Mutating an antibody Fv against a UspA domain protein

The target is a UspA domain-containing protein from a Moraxellaceae bacterium.

Target sequence: MNNISVAVDFSTCTPSIVDHALTLAKAIDSKIHLVHVVGANVDTKGRFRLGTEEEFPEAKDELRQLVNYLHDAGVEADSAVVEGSPALSIVHEAEHADSDFILMGTHGHSLVGGALMGSASQGVLRQSSIPVYFVPVKD

Starting Fv, numbered sequentially along each chain: VH: QVQLVQSGAEVKKPGSSVKVSCKASGYSLTYARMHWVRQAPGQGLEWIGWIIIGFGKTEYNEKFKGKATITADESTNTAYMELSSLRSEDTAVYYCAREGDSTGMAYWGQGTLVTVSS VL: DIQMTQSPSTLSASVGDRVTITCRSSQSIKPSKYKPTLEWYQQKPGKAPKLLIYKFSNLLSGVPARFSGSGSGTEFTLTISSLQPDDFATYYCFQSYSSPYTFGQGTKVEVK

Nothing here has been assayed: all structures and effects on binding are a model's predictions.

The first design carries VH Phe55Trp, and its predicted affinity is far lower. In the starting Fv, this CDR-H2 phenylalanine rests against target Pro15, Val18, Asp19, Leu66 and Tyr69, a largely nonpolar helical surface. With tryptophan, the model cannot place the antibody reliably, perhaps because the larger ring does not fit. The starting Fv remains the baseline, the design on which new mutations are made.

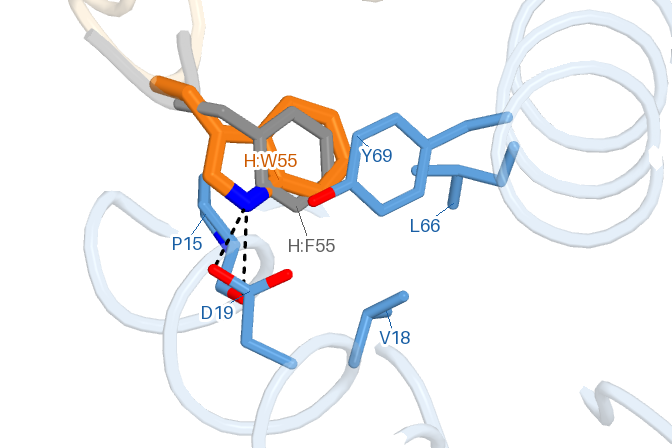
VH Phe55Trp beside target Pro15, Val18, Asp19, Leu66 and Tyr69, with the old side chain gray, the new one orange and target residues blue. The close-ups each come from a single predicted structure, whose polar contacts are dashed; the discussion ignores those that don't recur across predictions.

Pairing VH Ser28Tyr with VL Lys33Asn reduces predicted binding. VH Ser28, in CDR-H1, has a backbone hydrogen bond with target Gln65, and VL Lys33, in CDR-L1, grazes target Glu76. Neither replacement keeps a stable contact. VH Tyr27 gains packing against target Glu58, and VH Tyr31 against target Phe10, but apparently not enough to compensate. Both mutations are dropped.

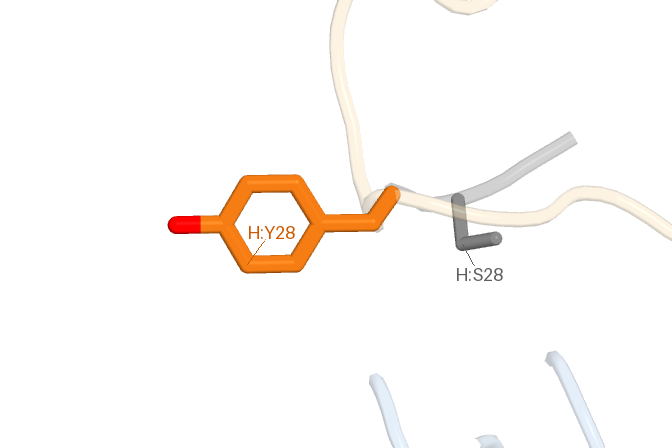
VH Ser28Tyr, with the old binder overlaid on the new pose and no target residue near enough to draw.

A design combining VH Ala32Leu, Phe55Lys and Asp101Met comes out far behind in the prediction. In the baseline, VH Ala32 lies against target Gln65, while VH Asp101 in CDR-H3 forms a salt bridge with target Arg64 and a hydrogen bond with Asn68. The mutations add bulk, remove the bridging carboxylate and put a charge where the phenyl ring sat. Any of these could explain why no dependable pose emerges, and none is kept.

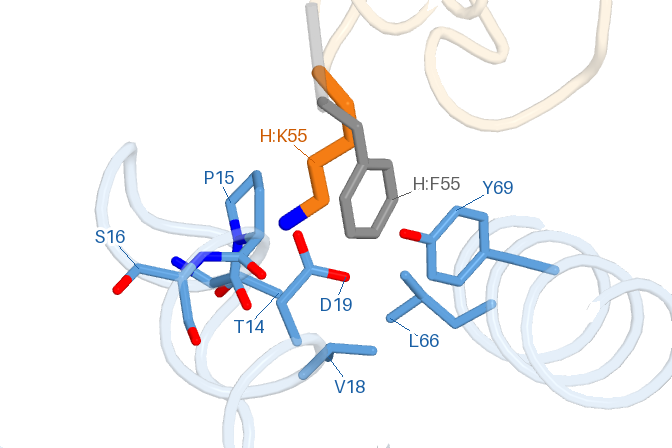
VH Phe55Lys laid onto the earlier pose, near target Pro15, Val18, Asp19, Leu66 and Tyr69.

VH Thr30Asn with VH Phe55Ile underperforms badly in silico. VH Thr30 only brushes target Gln65, so suspicion falls on VH position 55, where a branched side chain may be a poor substitute for a flat ring. The binding mode is uncertain, however, and the two effects cannot be separated. The baseline stands.

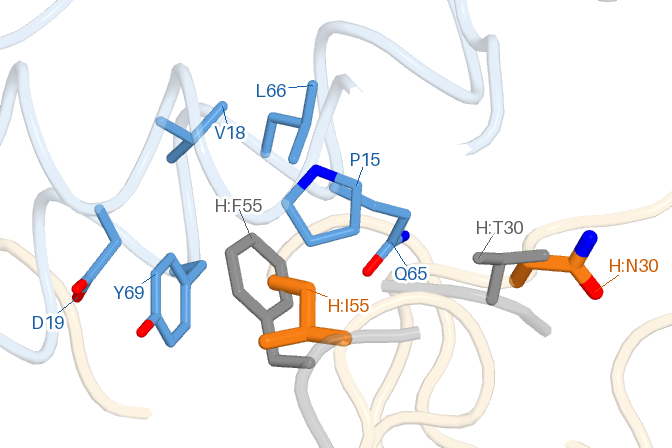
VH Phe55Ile and Thr30Asn with target Pro15, Val18, Asp19, Gln65, Leu66 and Tyr69.

With VH Glu99Gln and VL Lys35Arg, predicted affinity is higher. VH Glu99, in CDR-H3, holds a negative charge close to target Asp72. Glutamine is similar in size but neutral, and it hydrogen-bonds to that aspartate. VL Arg35 leans on Asp72 as the lysine did, and VH Thr30 gains a backbone hydrogen bond with target Gln65. Relief of repulsion is a plausible explanation, although neither mutation is tested alone. This design becomes the baseline.

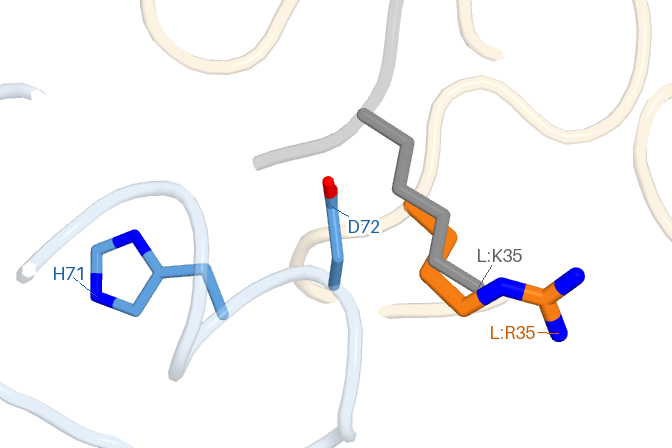
VL Lys35Arg beside target His71 and Asp72.

VL Tyr34Phe leaves predicted binding essentially unchanged. The CDR-L1 tyrosine lies against target His71 and Glu76, and phenylalanine keeps both while adding Val75. VH Tyr27 also picks up target Pro57, and VH Tyr31 target Pro15, with no evident benefit. The hydroxyl seems dispensable, but the baseline retains tyrosine.

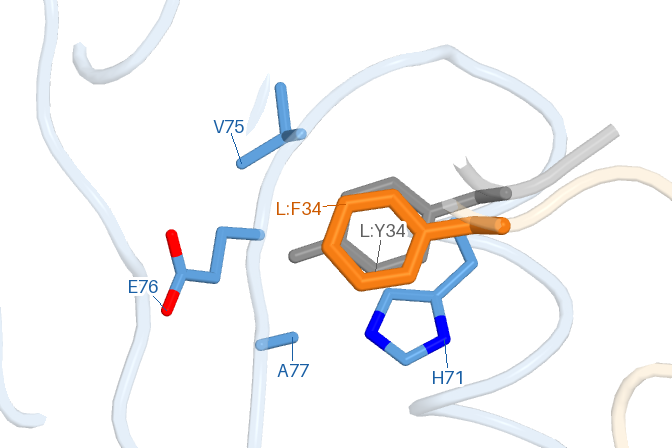
VL Tyr34Phe with target His71, Val75, Glu76 and Ala77.

At the same position, VL Tyr34Leu is superior by the score. Leucine preserves the contacts with target His71 and Glu76 and also reaches Gly74 and Val75, in the loop following the helix. Elsewhere, VH Tyr31 gains target Pro15 and VH Thr30 loses its backbone bond to target Gln65. Since the two aromatic residues perform alike, a smaller aliphatic shape may suit this loop better than a ring. Leucine joins the baseline.

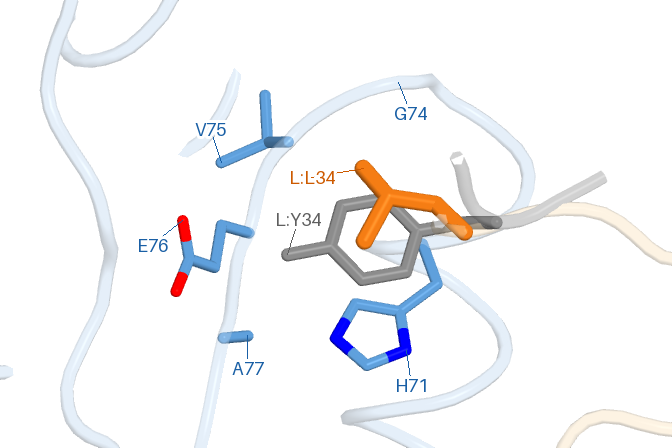
VL Tyr34Leu with target His71, Gly74, Val75, Glu76 and Ala77.

Together, VH Ile52Val and Phe55Ala greatly reduce predicted binding. Valine still meets target Tyr69, as isoleucine did, but alanine keeps only Tyr69 from the whole patch that phenylalanine covered. The antibody shifts, and VH Tyr31 loses its hold on target Phe10, Thr14 and Glu62. This suggests that bulk in CDR-H2 also helps seat CDR-H1. Neither mutation is retained.

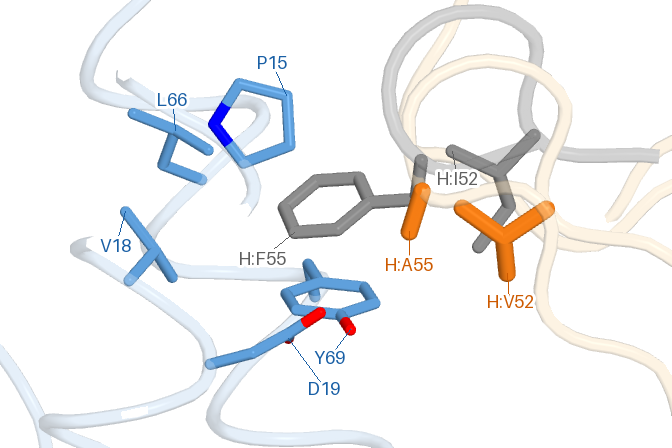
VH Phe55Ala and Ile52Val with target Pro15, Val18, Asp19, Leu66 and Tyr69.

The design with VH Tyr27Val and Ala32His is inferior by the score. In the current baseline, VH Tyr27 spans target Pro57, Glu58 and Asp61, whereas valine makes no lasting contact. Histidine stays against target Gln65 but trades alanine's backbone bond there for a hydrogen bond to Asn68. VH Tyr31 gains a hydrogen bond to target Glu62, and VH Asp101 packs against target Asn68. However, VH Tyr31 leaves target Phe10 and Thr14, and VH Ser28 loses its bond to target Gln65. The losses appear to outweigh the gains, and the baseline holds.

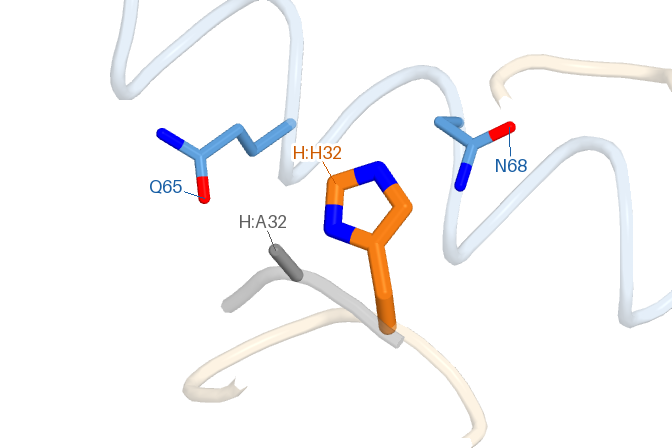
VH Ala32His beside target Gln65 and Asn68.

With VH Tyr27Lys, Ser28Ala and Tyr31Lys, predicted affinity is much lower. The baseline's VH Tyr31 nestles among target Phe10, Thr14, Pro15, Glu62, Gln65 and Leu66. Lysines might seem suited to the acidic residues near both tyrosines, but they lack a ring's broad surface, which may be why the model finds no convincing complex. The design is set aside.

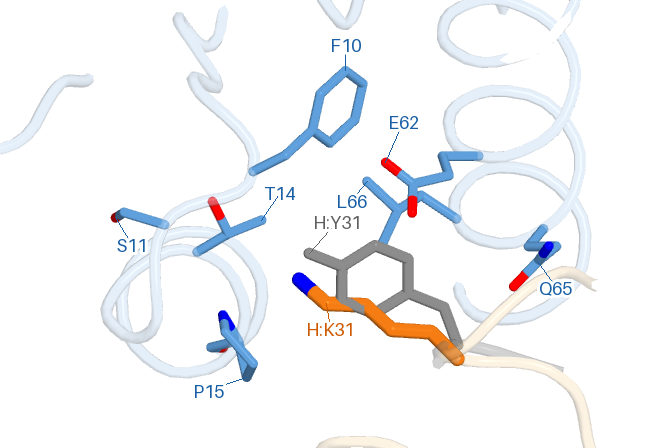
VH Tyr31Lys laid onto the earlier pose, among target Phe10, Thr14, Pro15, Glu62, Gln65 and Leu66.

VH Ser102Gly comes out about level in the prediction. This CDR-H3 residue hydrogen-bonds to target Asn68 through the backbone both before and after, which probably explains why its side chain can be spared. The baseline keeps serine.

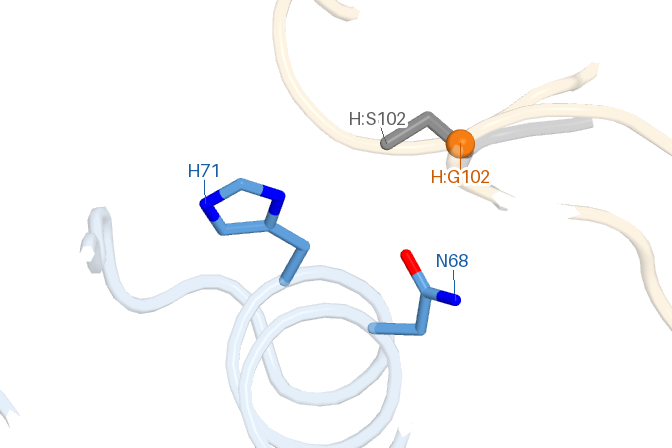
VH Ser102Gly beside target Asn68 and His71.

The combination of VH Tyr27Ile, Tyr31Lys and Gly54Gln underperforms by a wide margin in silico. It removes both CDR-H1 rings and adds a side chain in CDR-H2, where glycine only skims target Pro15. Lost packing or new crowding could be responsible, but there is no trustworthy pose to tell them apart. The mutations are discarded.

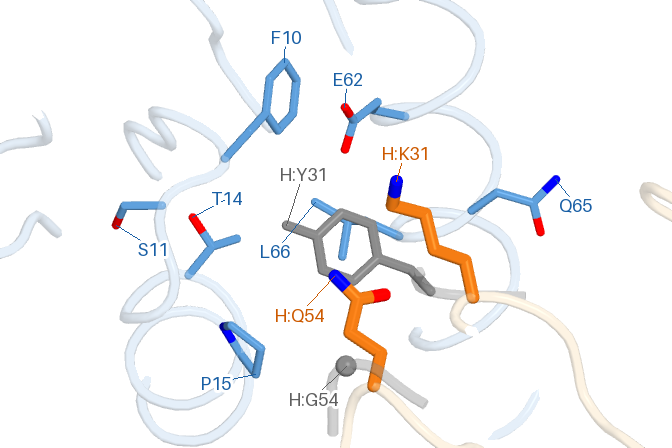
VH Tyr31Lys and Gly54Gln with target Phe10, Thr14, Pro15, Glu62, Gln65 and Leu66.

After VH Thr30Val and the reversion VL Arg35Lys, predicted binding is about the same. Valine, like threonine, sits at the fringe of target Glu62 and Gln65. Lysine meets target Asp72 as arginine does, and VH Gln99 adds packing against target Asn68. Both mutated positions seem tolerant, unless opposing effects cancel. The baseline is unchanged.

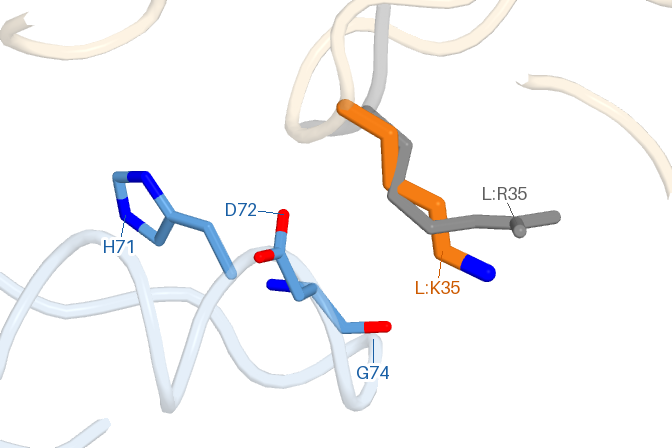
VL Arg35Lys with target His71, Asp72 and Gly74.

A design bearing VH Leu29Thr, Tyr31His and Ser102Asn is far inferior by the score. In the baseline, VH Leu29 scarcely reaches target Gln65 and VH Ser102 bonds through the backbone, so the smaller, more polar ring at VH position 31 is a natural suspect. Yet the other mutations could alter loop shape, and the predicted pose is too uncertain to decide. None is carried forward.

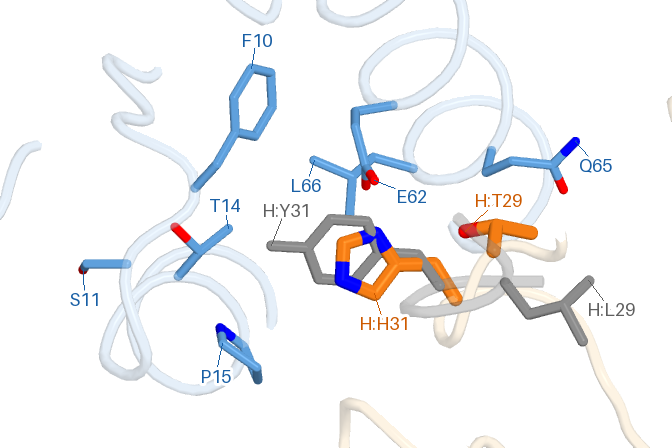
VH Tyr31His and Leu29Thr with target Phe10, Thr14, Pro15, Glu62, Gln65 and Leu66.

Combining VH Ile53Pro, VH Ser102Gly and VL Ser32Asn improves predicted binding. Neither VH position 53 in CDR-H2 nor VL position 32 in CDR-L1 consistently touches the target, before or after, and the glycine keeps the backbone bond to target Asn68. VH Arg98 gains packing against target Gln65, and VH Gln99 against target Asn68, while VH Ser28, Tyr31 and Ala32 lose their backbone bonds to Gln65. These contacts do not readily explain the gain. Because the glycine alone was neutral, one or both of the other mutations probably contribute, perhaps through loop conformation. All three are kept.

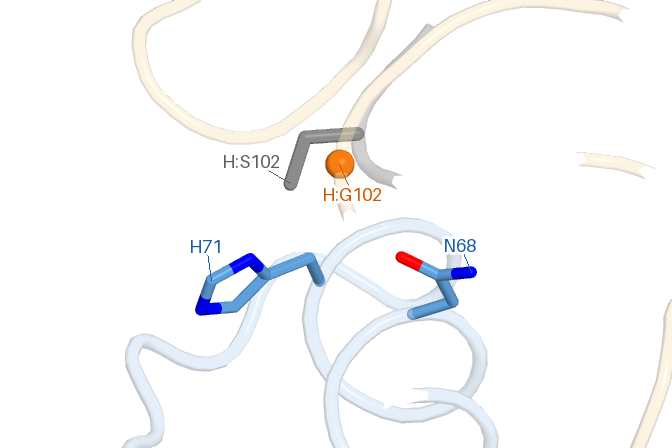
VH Ser102Gly in this combination, beside target Asn68 and His71.

This design is the best overall, with a confidently modelled interface and a predicted affinity far higher than that of the starting Fv. It carries VH Ile53Pro, Glu99Gln and Ser102Gly, together with VL Ser32Asn, Tyr34Leu and Lys35Arg.

Final Fv: VH: QVQLVQSGAEVKKPGSSVKVSCKASGYSLTYARMHWVRQAPGQGLEWIGWIIPGFGKTEYNEKFKGKATITADESTNTAYMELSSLRSEDTAVYYCARQGDGTGMAYWGQGTLVTVSS VL: DIQMTQSPSTLSASVGDRVTITCRSSQSIKPNKLRPTLEWYQQKPGKAPKLLIYKFSNLLSGVPARFSGSGSGTEFTLTISSLQPDDFATYYCFQSYSSPYTFGQGTKVEVK

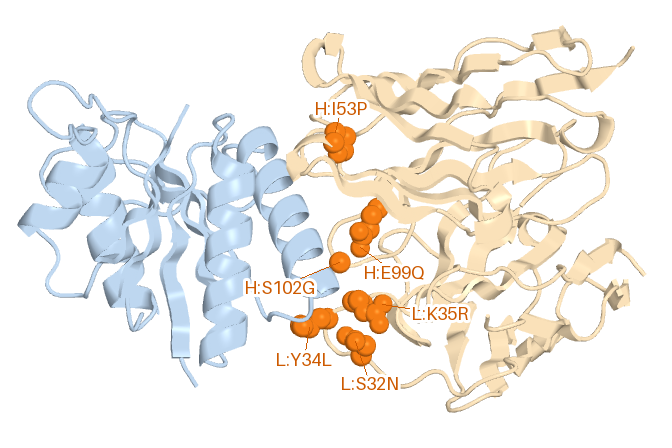
The final complex, with the target pale blue, the binder pale orange and side chains that differ from the start as orange spheres.

Against this target, the predictions favor an interface built on aromatic side chains. VH Phe55 covers the patch around target Pro15, Val18, Leu66 and Tyr69, VH Tyr31 occupies the adjoining surface toward target Phe10, and VH Tyr27 lies along target Pro57, Glu58 and Asp61. Every design that replaces one of these rings comes out behind, although only VH Phe55Trp is tested alone.

Around this core, the predictions favor leucine at VL 34 against the target's Gly74 to Glu76 loop and, near target Asp72, a neutral amide at VH 99 with either arginine or lysine at VL 35. Serine or glycine serves at VH 102. The best design also retains salt bridges from VH Arg33, Lys57 and Asp101 to target Asp72, Asp19 and Arg64, respectively, though their individual worth is untested. The changes to avoid, by these predictions, are resizing VH Phe55, trading the CDR-H1 tyrosines for charged or smaller residues and, probably, placing a negative charge beside target Asp72.